# Substitutions in a minibinder against an oyster CARD protein

The target is caspase recruitment domain-containing protein 11 from Crassostrea gigas.

Target sequence: MSDDEEKDIFEELIERKRYKIVKYINAQVFFDKLREVKVLSMDDTQEISSKPTRRQQAGYFLDILQTKGDNGVKKFLEILEWEYPHVFKDVTNKDAREPPTDYLKHRERGYKHMGRPGRWG

Starting binder sequence: SIDELIEDIEYMLRYMDPETRSHLRQIRELARALRSGSMSSEEILRRLRQVKASVRGMSGHRREILEYMIDDIEEMARAQ

The predicted pose of the binder on its target:
């Protein structure tokens, strides 16, 4: 038997609830932060965006996320927790927490210098 | 199922901003009416169209979540 400590967080959390994640998420919401932390490349986001429907984009995004290791999944879950708490609860069986103040400031900073809040995440 | 949808709405009501919560309460009322049979499918569909129109000015992904919930209820209402 192989070492069970290698068990993939993606398989345990994400794949088990793939249907609900794909139903609700807009993959575009995840792009800015996941590129900032180098989980997604520019090519990744272009390939995801090339899919014709939101559900297909969400499904393909999860397929790409699977290739990014446990750190990639953890970064995805951070964003999911704050932007899609009902999905986060089902995926992790944990209540969503209030976002850290620095996350909220970083998100607002991207919109603040334009004189009004952005409508897209 | 309609029960799962109502649970999701109630969970989101704990975390969402006031504007999103206002729409969630309207959607919850219509989901409950569909579950109980207290309102005709035609009236539920009519009210859902009004809620969908009212969310058009919202931010992207929050509007999308609400629209998915509305679409689910519409589909269930048409199946009755």
């Amino acid at each position: 038997m192989s070492d069970d400590e290698e068990k993939d967080i993606f398989e345990e959390l994400i794949e088990r609830k793939r249907y609900k994640i794909v139903k609700y998420i807009n993959a575009q919401v995840f792009f800015d932060k996941l590129r900032e932390v180098k989980v997604l490349s520019m090519d990744d986001t272009q390939e995801i965006s090339s899919k014709p429907t939101r559900r297909q984009q969400a499904g393909y995004f999860l397929d790409i996320l699977q290739t990014k290791g446990d750190n990639g999944v953890k970064k995805f879950l951070e964003i999911l927790e704050w932007e899609y708490p009902h999905v986060f609860k089902d995926v992790t069986n944990k209540d969503a927490r209030e976002p850290p103040t620095d996350y909220l400031k970083h998100r607002e900073r991207g919109y603040k210098h334009m004189g009004r809040p952005g409508r897209w995440g | 199922s309609i029960d799962e949808l109502i649970e999701d709405i109630e969970y989101m009501l704990r975390y969402m901003d006031p504007e999103t919560r206002s729409h969630l309460r309207q959607i919850r009322e219509l989901a409950r009416a569909l579950r109980s049979g207290s309102m005709s499918s035609e009236e539920i569909l009519r009210r859902l169209r009004q809620v969908k129109a009212s969310v058009r000015g919202m931010s992207g992904h929050r509007r999308e979540i609400l629209e998915y919930m509305i679409d689910d209820i519409e589909e269930m209402a048409r199946a009755q």

All structures and binding outcomes here are computed predictions, untested by experiment.

## 1. Y11W + I65R

Predicted binding is far weaker with Y11W + I65R than for the starting design, which remains the reference. Binder Tyr11 lies against target Pro85, His86 and Lys89, and binder Ile65 against target Tyr24, Tyr84 and His86. The variant cannot be placed reliably. Tryptophan may be too bulky, or arginine may bury a charge among the aromatic rings.

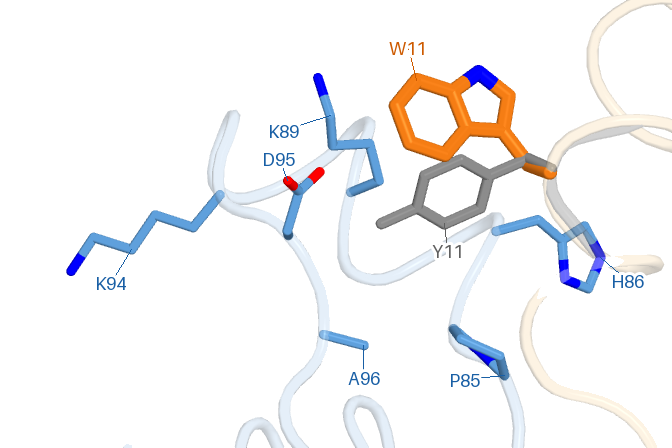
Y11W overlaid on the earlier pose near target Pro85, His86 and Lys89, with the old side chain gray, the new one orange and target residues blue. In every panel, a dashed line is a polar contact in that particular model; the text counts only contacts that most of the models share.

## 2. H61N

H61N leaves predicted affinity about unchanged and is not kept. Like histidine, binder Asn61 touches target Val29 and Tyr84 and hydrogen-bonds to Glu83. A new hydrogen bond to target Tyr84 may offset the lost packing against Glu83.

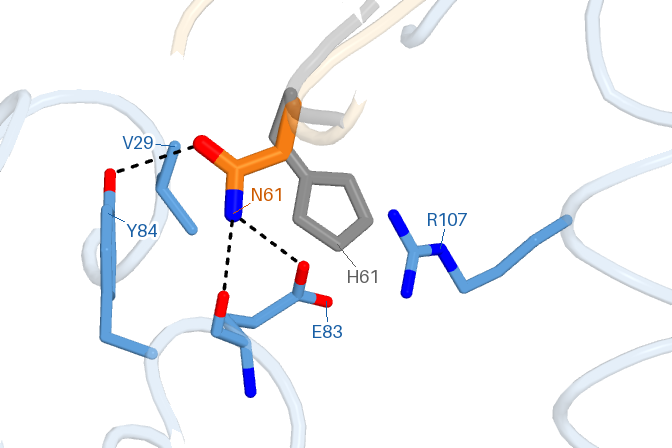
H61N near target Val29, Glu83 and Tyr84, with the old binder overlaid on the new pose.

## 3. R63Y

R63Y is neutral by the score, and the reference stands. Neither side chain at this position in binder helix 4 makes lasting contact with the target.

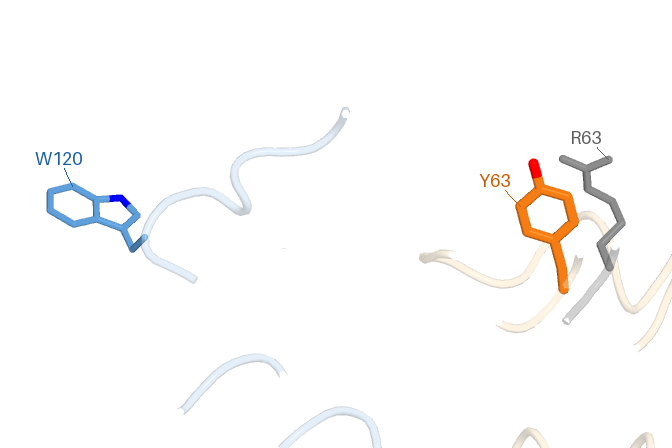
R63Y with target Trp120.

## 4. S59Y

The calculation is essentially indifferent to S59Y, which is set aside. Binder Ser59 sits in a loop without a stable target partner, and tyrosine only grazes target Arg116.

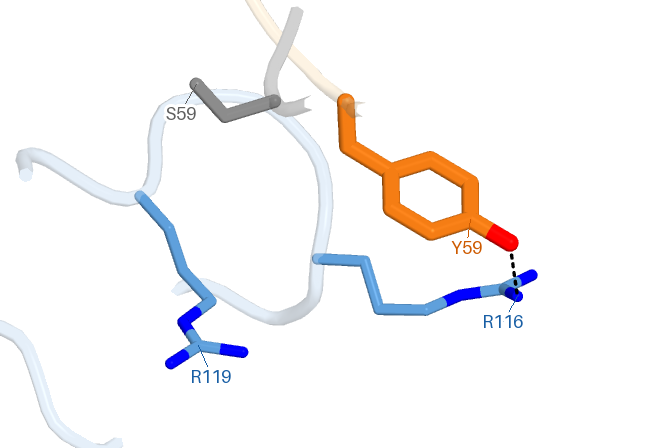
S59Y with target Arg116 and Arg119.

## 5. D8L + E64M

D8L + E64M is strongly disfavored by the calculation and is dropped. Binder Asp8 forms a salt bridge with target Lys20, while binder Glu64 pairs with target Arg54 and hydrogen-bonds to Asn26. Nonpolar replacements cannot keep these charge pairs, which may explain why no dependable pose emerges, but their separate effects are unknown.

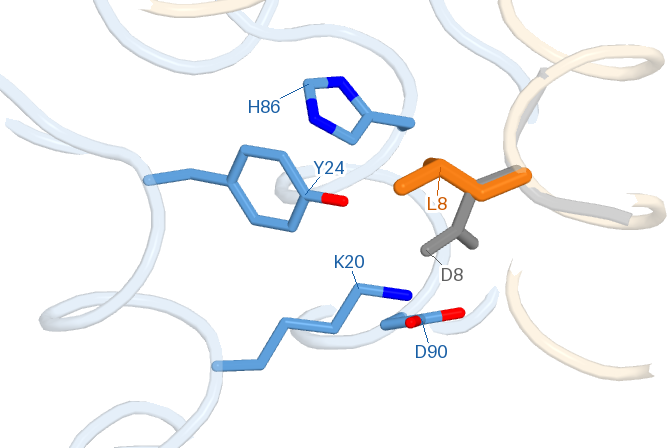
D8L overlaid on the earlier pose near target Lys20, His86 and Asp90.

## 6. Y11N

Y11N gives higher predicted affinity and becomes the reference. Binder Asn11, in helix 1, keeps contact with target His86 and Lys89 but gives up Pro85 and the hydrogen bonds to Asp95 and the Ala96 backbone. The binder shifts, and its Glu4 gains a salt bridge with target Lys20. The smaller side chain may let the helix settle more favorably.

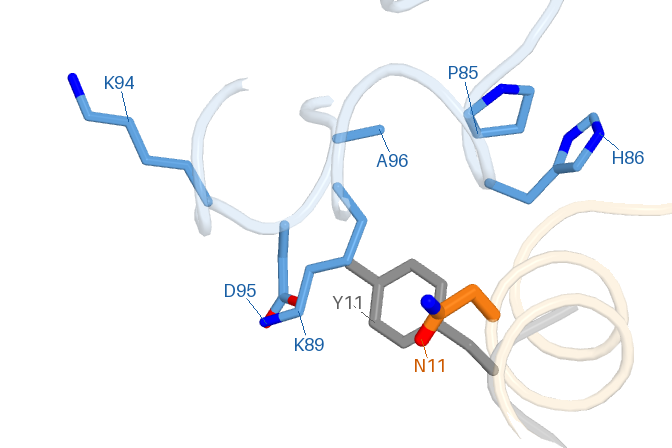
Y11N with target Pro85, His86, Lys89 and Asp95.

## 7. N11I + R62P

N11I + R62P is superior by the score, and both substitutions are carried forward. Binder Ile11 reaches target Pro85 as well as His86 and Lys89. Binder Arg62 only brushes target Glu108, and proline there has no persistent partner. The pose moves again, breaking the salt bridge from binder Glu4. Added nonpolar packing plausibly helps, although neither substitution is tested alone.

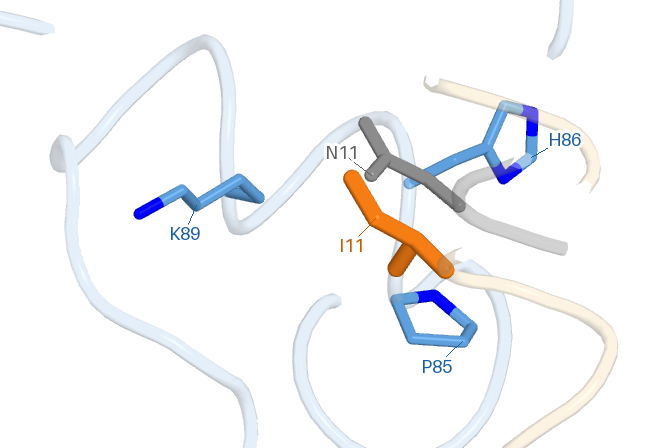
N11I with target Pro85, His86 and Lys89.

## 8. H61R

H61R is computed to be highly unfavorable and is discarded. Binder Arg61 still lies against target Val29, Glu83 and Tyr84, and a salt bridge replaces histidine's hydrogen bonds to the Glu83 side chain and backbone. However, the binder shifts: its Met16 leaves target Pro85, and its Glu64 loses the hydrogen bond to target Asn26. Accommodating the longer side chain appears to cost more than the charge pair returns.

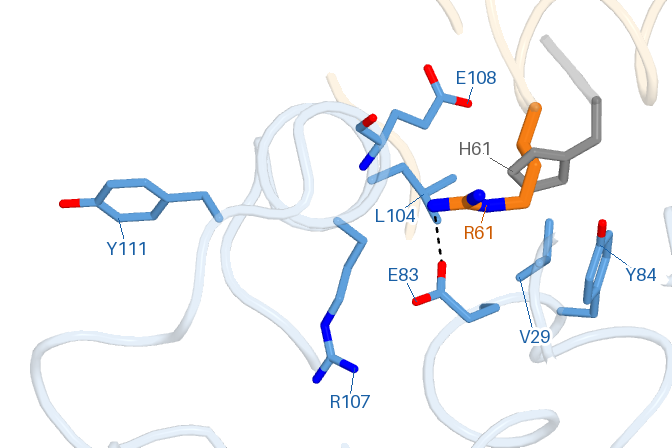
H61R with target Val29, Glu83, Tyr84 and Glu108.

## 9. M12F + Y15M

With M12F + Y15M, predicted affinity is much lower, so the reference holds. Binder Met12 rests on target His86, while binder Tyr15 covers target Pro85 and Ala96 and hydrogen-bonds to the latter's backbone. The variant has no trustworthy pose. Crowding by phenylalanine or loss of the tyrosine could be responsible.

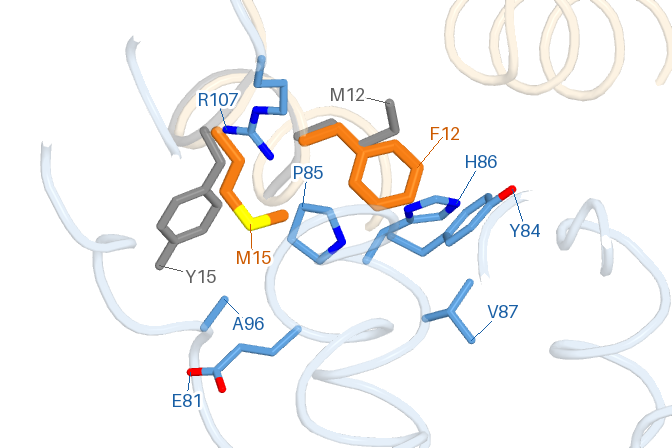
M12F + Y15M overlaid on the earlier pose near target Pro85, His86 and Ala96.

## 10. Y15E + Y68R

Y15E + Y68R is inferior by the score and is not adopted. Binder Glu15 still touches target Pro85 and Ala96 but lacks the backbone hydrogen bond. Binder Arg68 keeps contact with target Tyr24 while bringing positive charge near target Arg54. Either the missing bond or the repulsion may account for the decline.

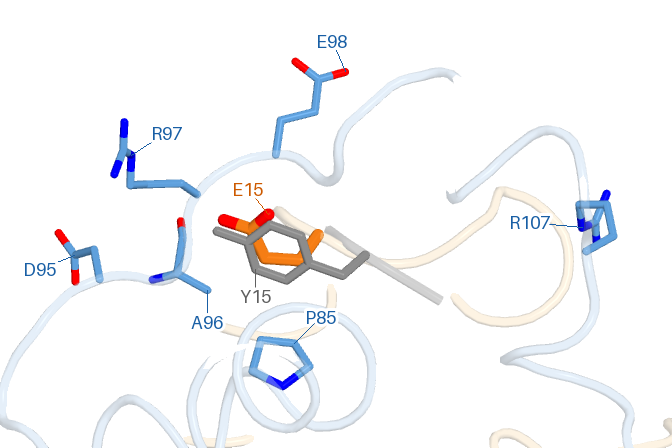
Y15E with target Pro85, Ala96 and Arg107.

## 11. Y68I

Predicted binding is far stronger with Y68I, which becomes the reference. Binder Tyr68 packs against target Tyr24, whereas isoleucine engages both Tyr24 and Lys23. One helical turn away, binder Glu64 gains packing against target Asn26. A compact, branched side chain seems to let helix 4 fit more closely.

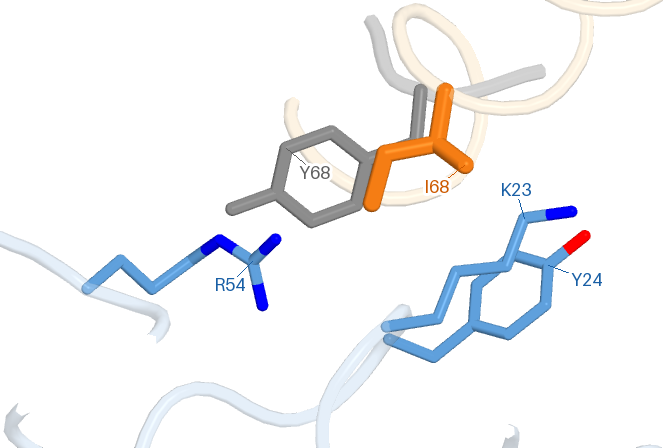
Y68I with target Lys23, Tyr24 and Arg54.

## 12. E64S + M69I

The calculation heavily disfavors E64S + M69I, and neither substitution is kept. Binder Ser64 loses glutamate's hydrogen bond and packing with target Asn26 and only skims Arg54. Binder Ile69 touches target Tyr24 as methionine does. The contacts point to position 64, though this step does not isolate it.

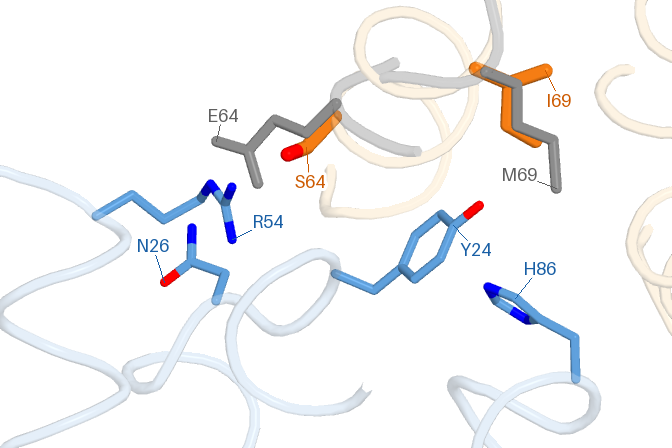
E64S + M69I with target Tyr24, Asn26 and Arg54.

## 13. R14K

R14K makes no appreciable difference to predicted binding and is left out. Binder Arg14 has only marginal contact with target Asp95, so its absence with lysine appears to cost little.

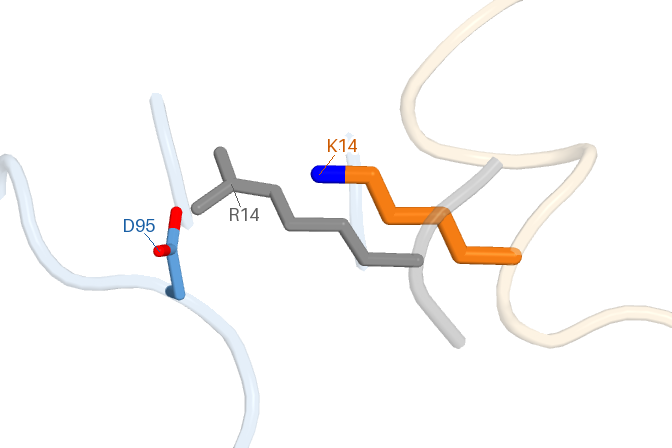
R14K with target Asp95.

## 14. I11Q + P62L

By the score, I11Q + P62L is about level with the reference, which is retained. Binder Gln11 keeps target His86 and Lys89 but loses Pro85. Binder Leu62 lacks the contact that proline now makes with target Tyr111, and the backbone of binder Tyr15 loses a hydrogen bond to target Arg107. In possible compensation, binder Asp8 hydrogen-bonds to target Tyr24 and binder Met12 reaches target Pro85.

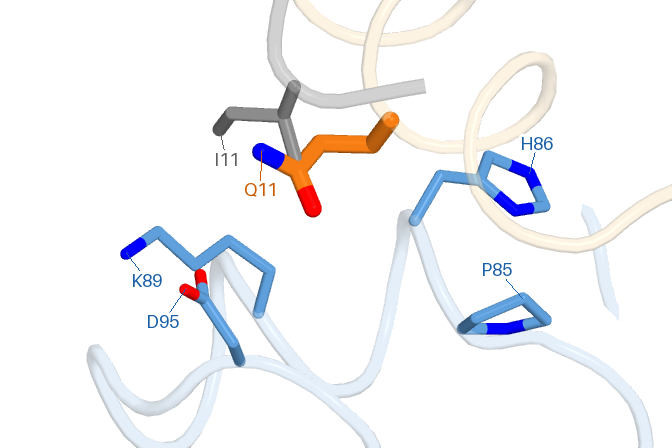
I11Q with target Pro85, His86 and Lys89.

## 15. L5F

L5F lowers predicted affinity and is rejected. Binder Leu5 scarcely reaches target Tyr24, and phenylalanine makes no consistent contact. These contacts do not explain the decline.

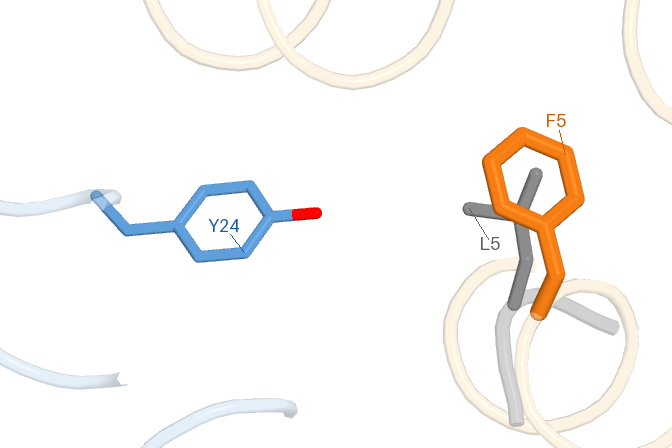
L5F with target Tyr24.

## 16. H61F + I65E

H61F + I65E is far inferior by the score, leaving the reference unchanged. No reliable pose is found. Phenylalanine cannot reproduce the hydrogen bonds from binder His61 to target Glu83, and glutamate puts a charge where binder Ile65 meets target Tyr24, Tyr84 and His86. Either change could disrupt the interface.

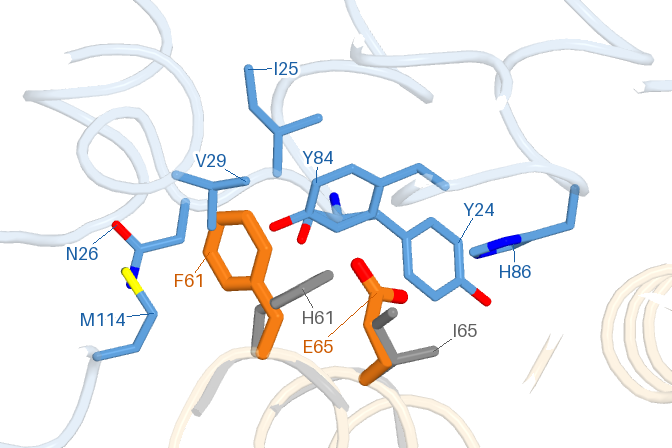
H61F + I65E overlaid on the earlier pose near target Tyr24, Val29, Tyr84 and His86.

## 17. I11D

I11D makes predicted binding much weaker and is not retained. Binder Asp11 loses isoleucine's packing with target Pro85, His86 and Lys89, and the pose shifts. Binder Asp8 moves from target His86 to Tyr24, binder Tyr15 loses its bond to target Arg107, and binder Glu64 no longer packs against target Asn26. Since similarly sized asparagine is tolerated in an earlier reference, charge is the likelier cause, perhaps through repulsion by target Asp90.

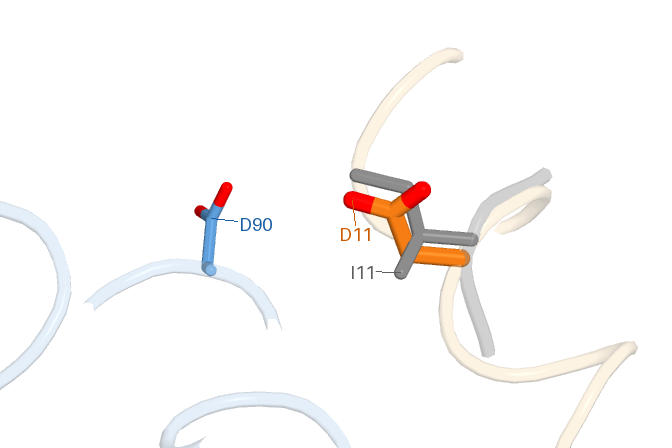
I11D near target Asp90, with the old binder overlaid on the new pose.

## Final design and target preferences

The best design carries Y11I + R62P + Y68I relative to the start, and its predicted binding is far stronger, with a confidently modelled interface.

Final binder sequence: SIDELIEDIEIMLRYMDPETRSHLRQIRELARALRSGSMSSEEILRRLRQVKASVRGMSGHPREILEIMIDDIEEMARAQ

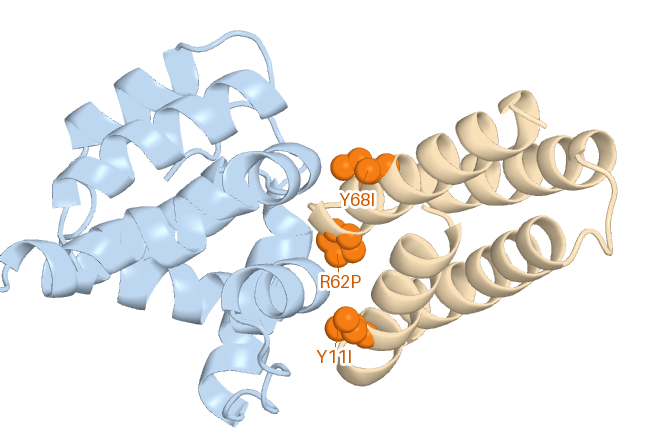
The final complex, with the target pale blue, the binder pale orange and the side chains of Y11I + R62P + Y68I as orange spheres.

The predictions favor a binder that covers target Pro85 and His86 with helix 1 and target Tyr24 and Tyr84 with helix 4. Binder position 11 suits a medium-sized, uncharged side chain, and isoleucine at 68 gives the clearest single gain. Binder position 61 suits a compact hydrogen-bonding residue, histidine or asparagine, facing target Glu83.

On the less direct evidence of paired substitutions, the predictions also favor keeping the binder's nonpolar Met12 and Ile65, its Tyr15 against target Ala96, and its Asp8 and Glu64 opposite target Lys20 and Asn26. The salt bridge from binder Asp72 to target Lys23 is present in both the starting and final designs but is never probed.

The changes to avoid in the binder are aspartate at 11, arginine at 61, phenylalanine at 5 and probably charge at 65. The substitutions tried at its peripheral positions 14, 59 and 63 offer no predicted benefit.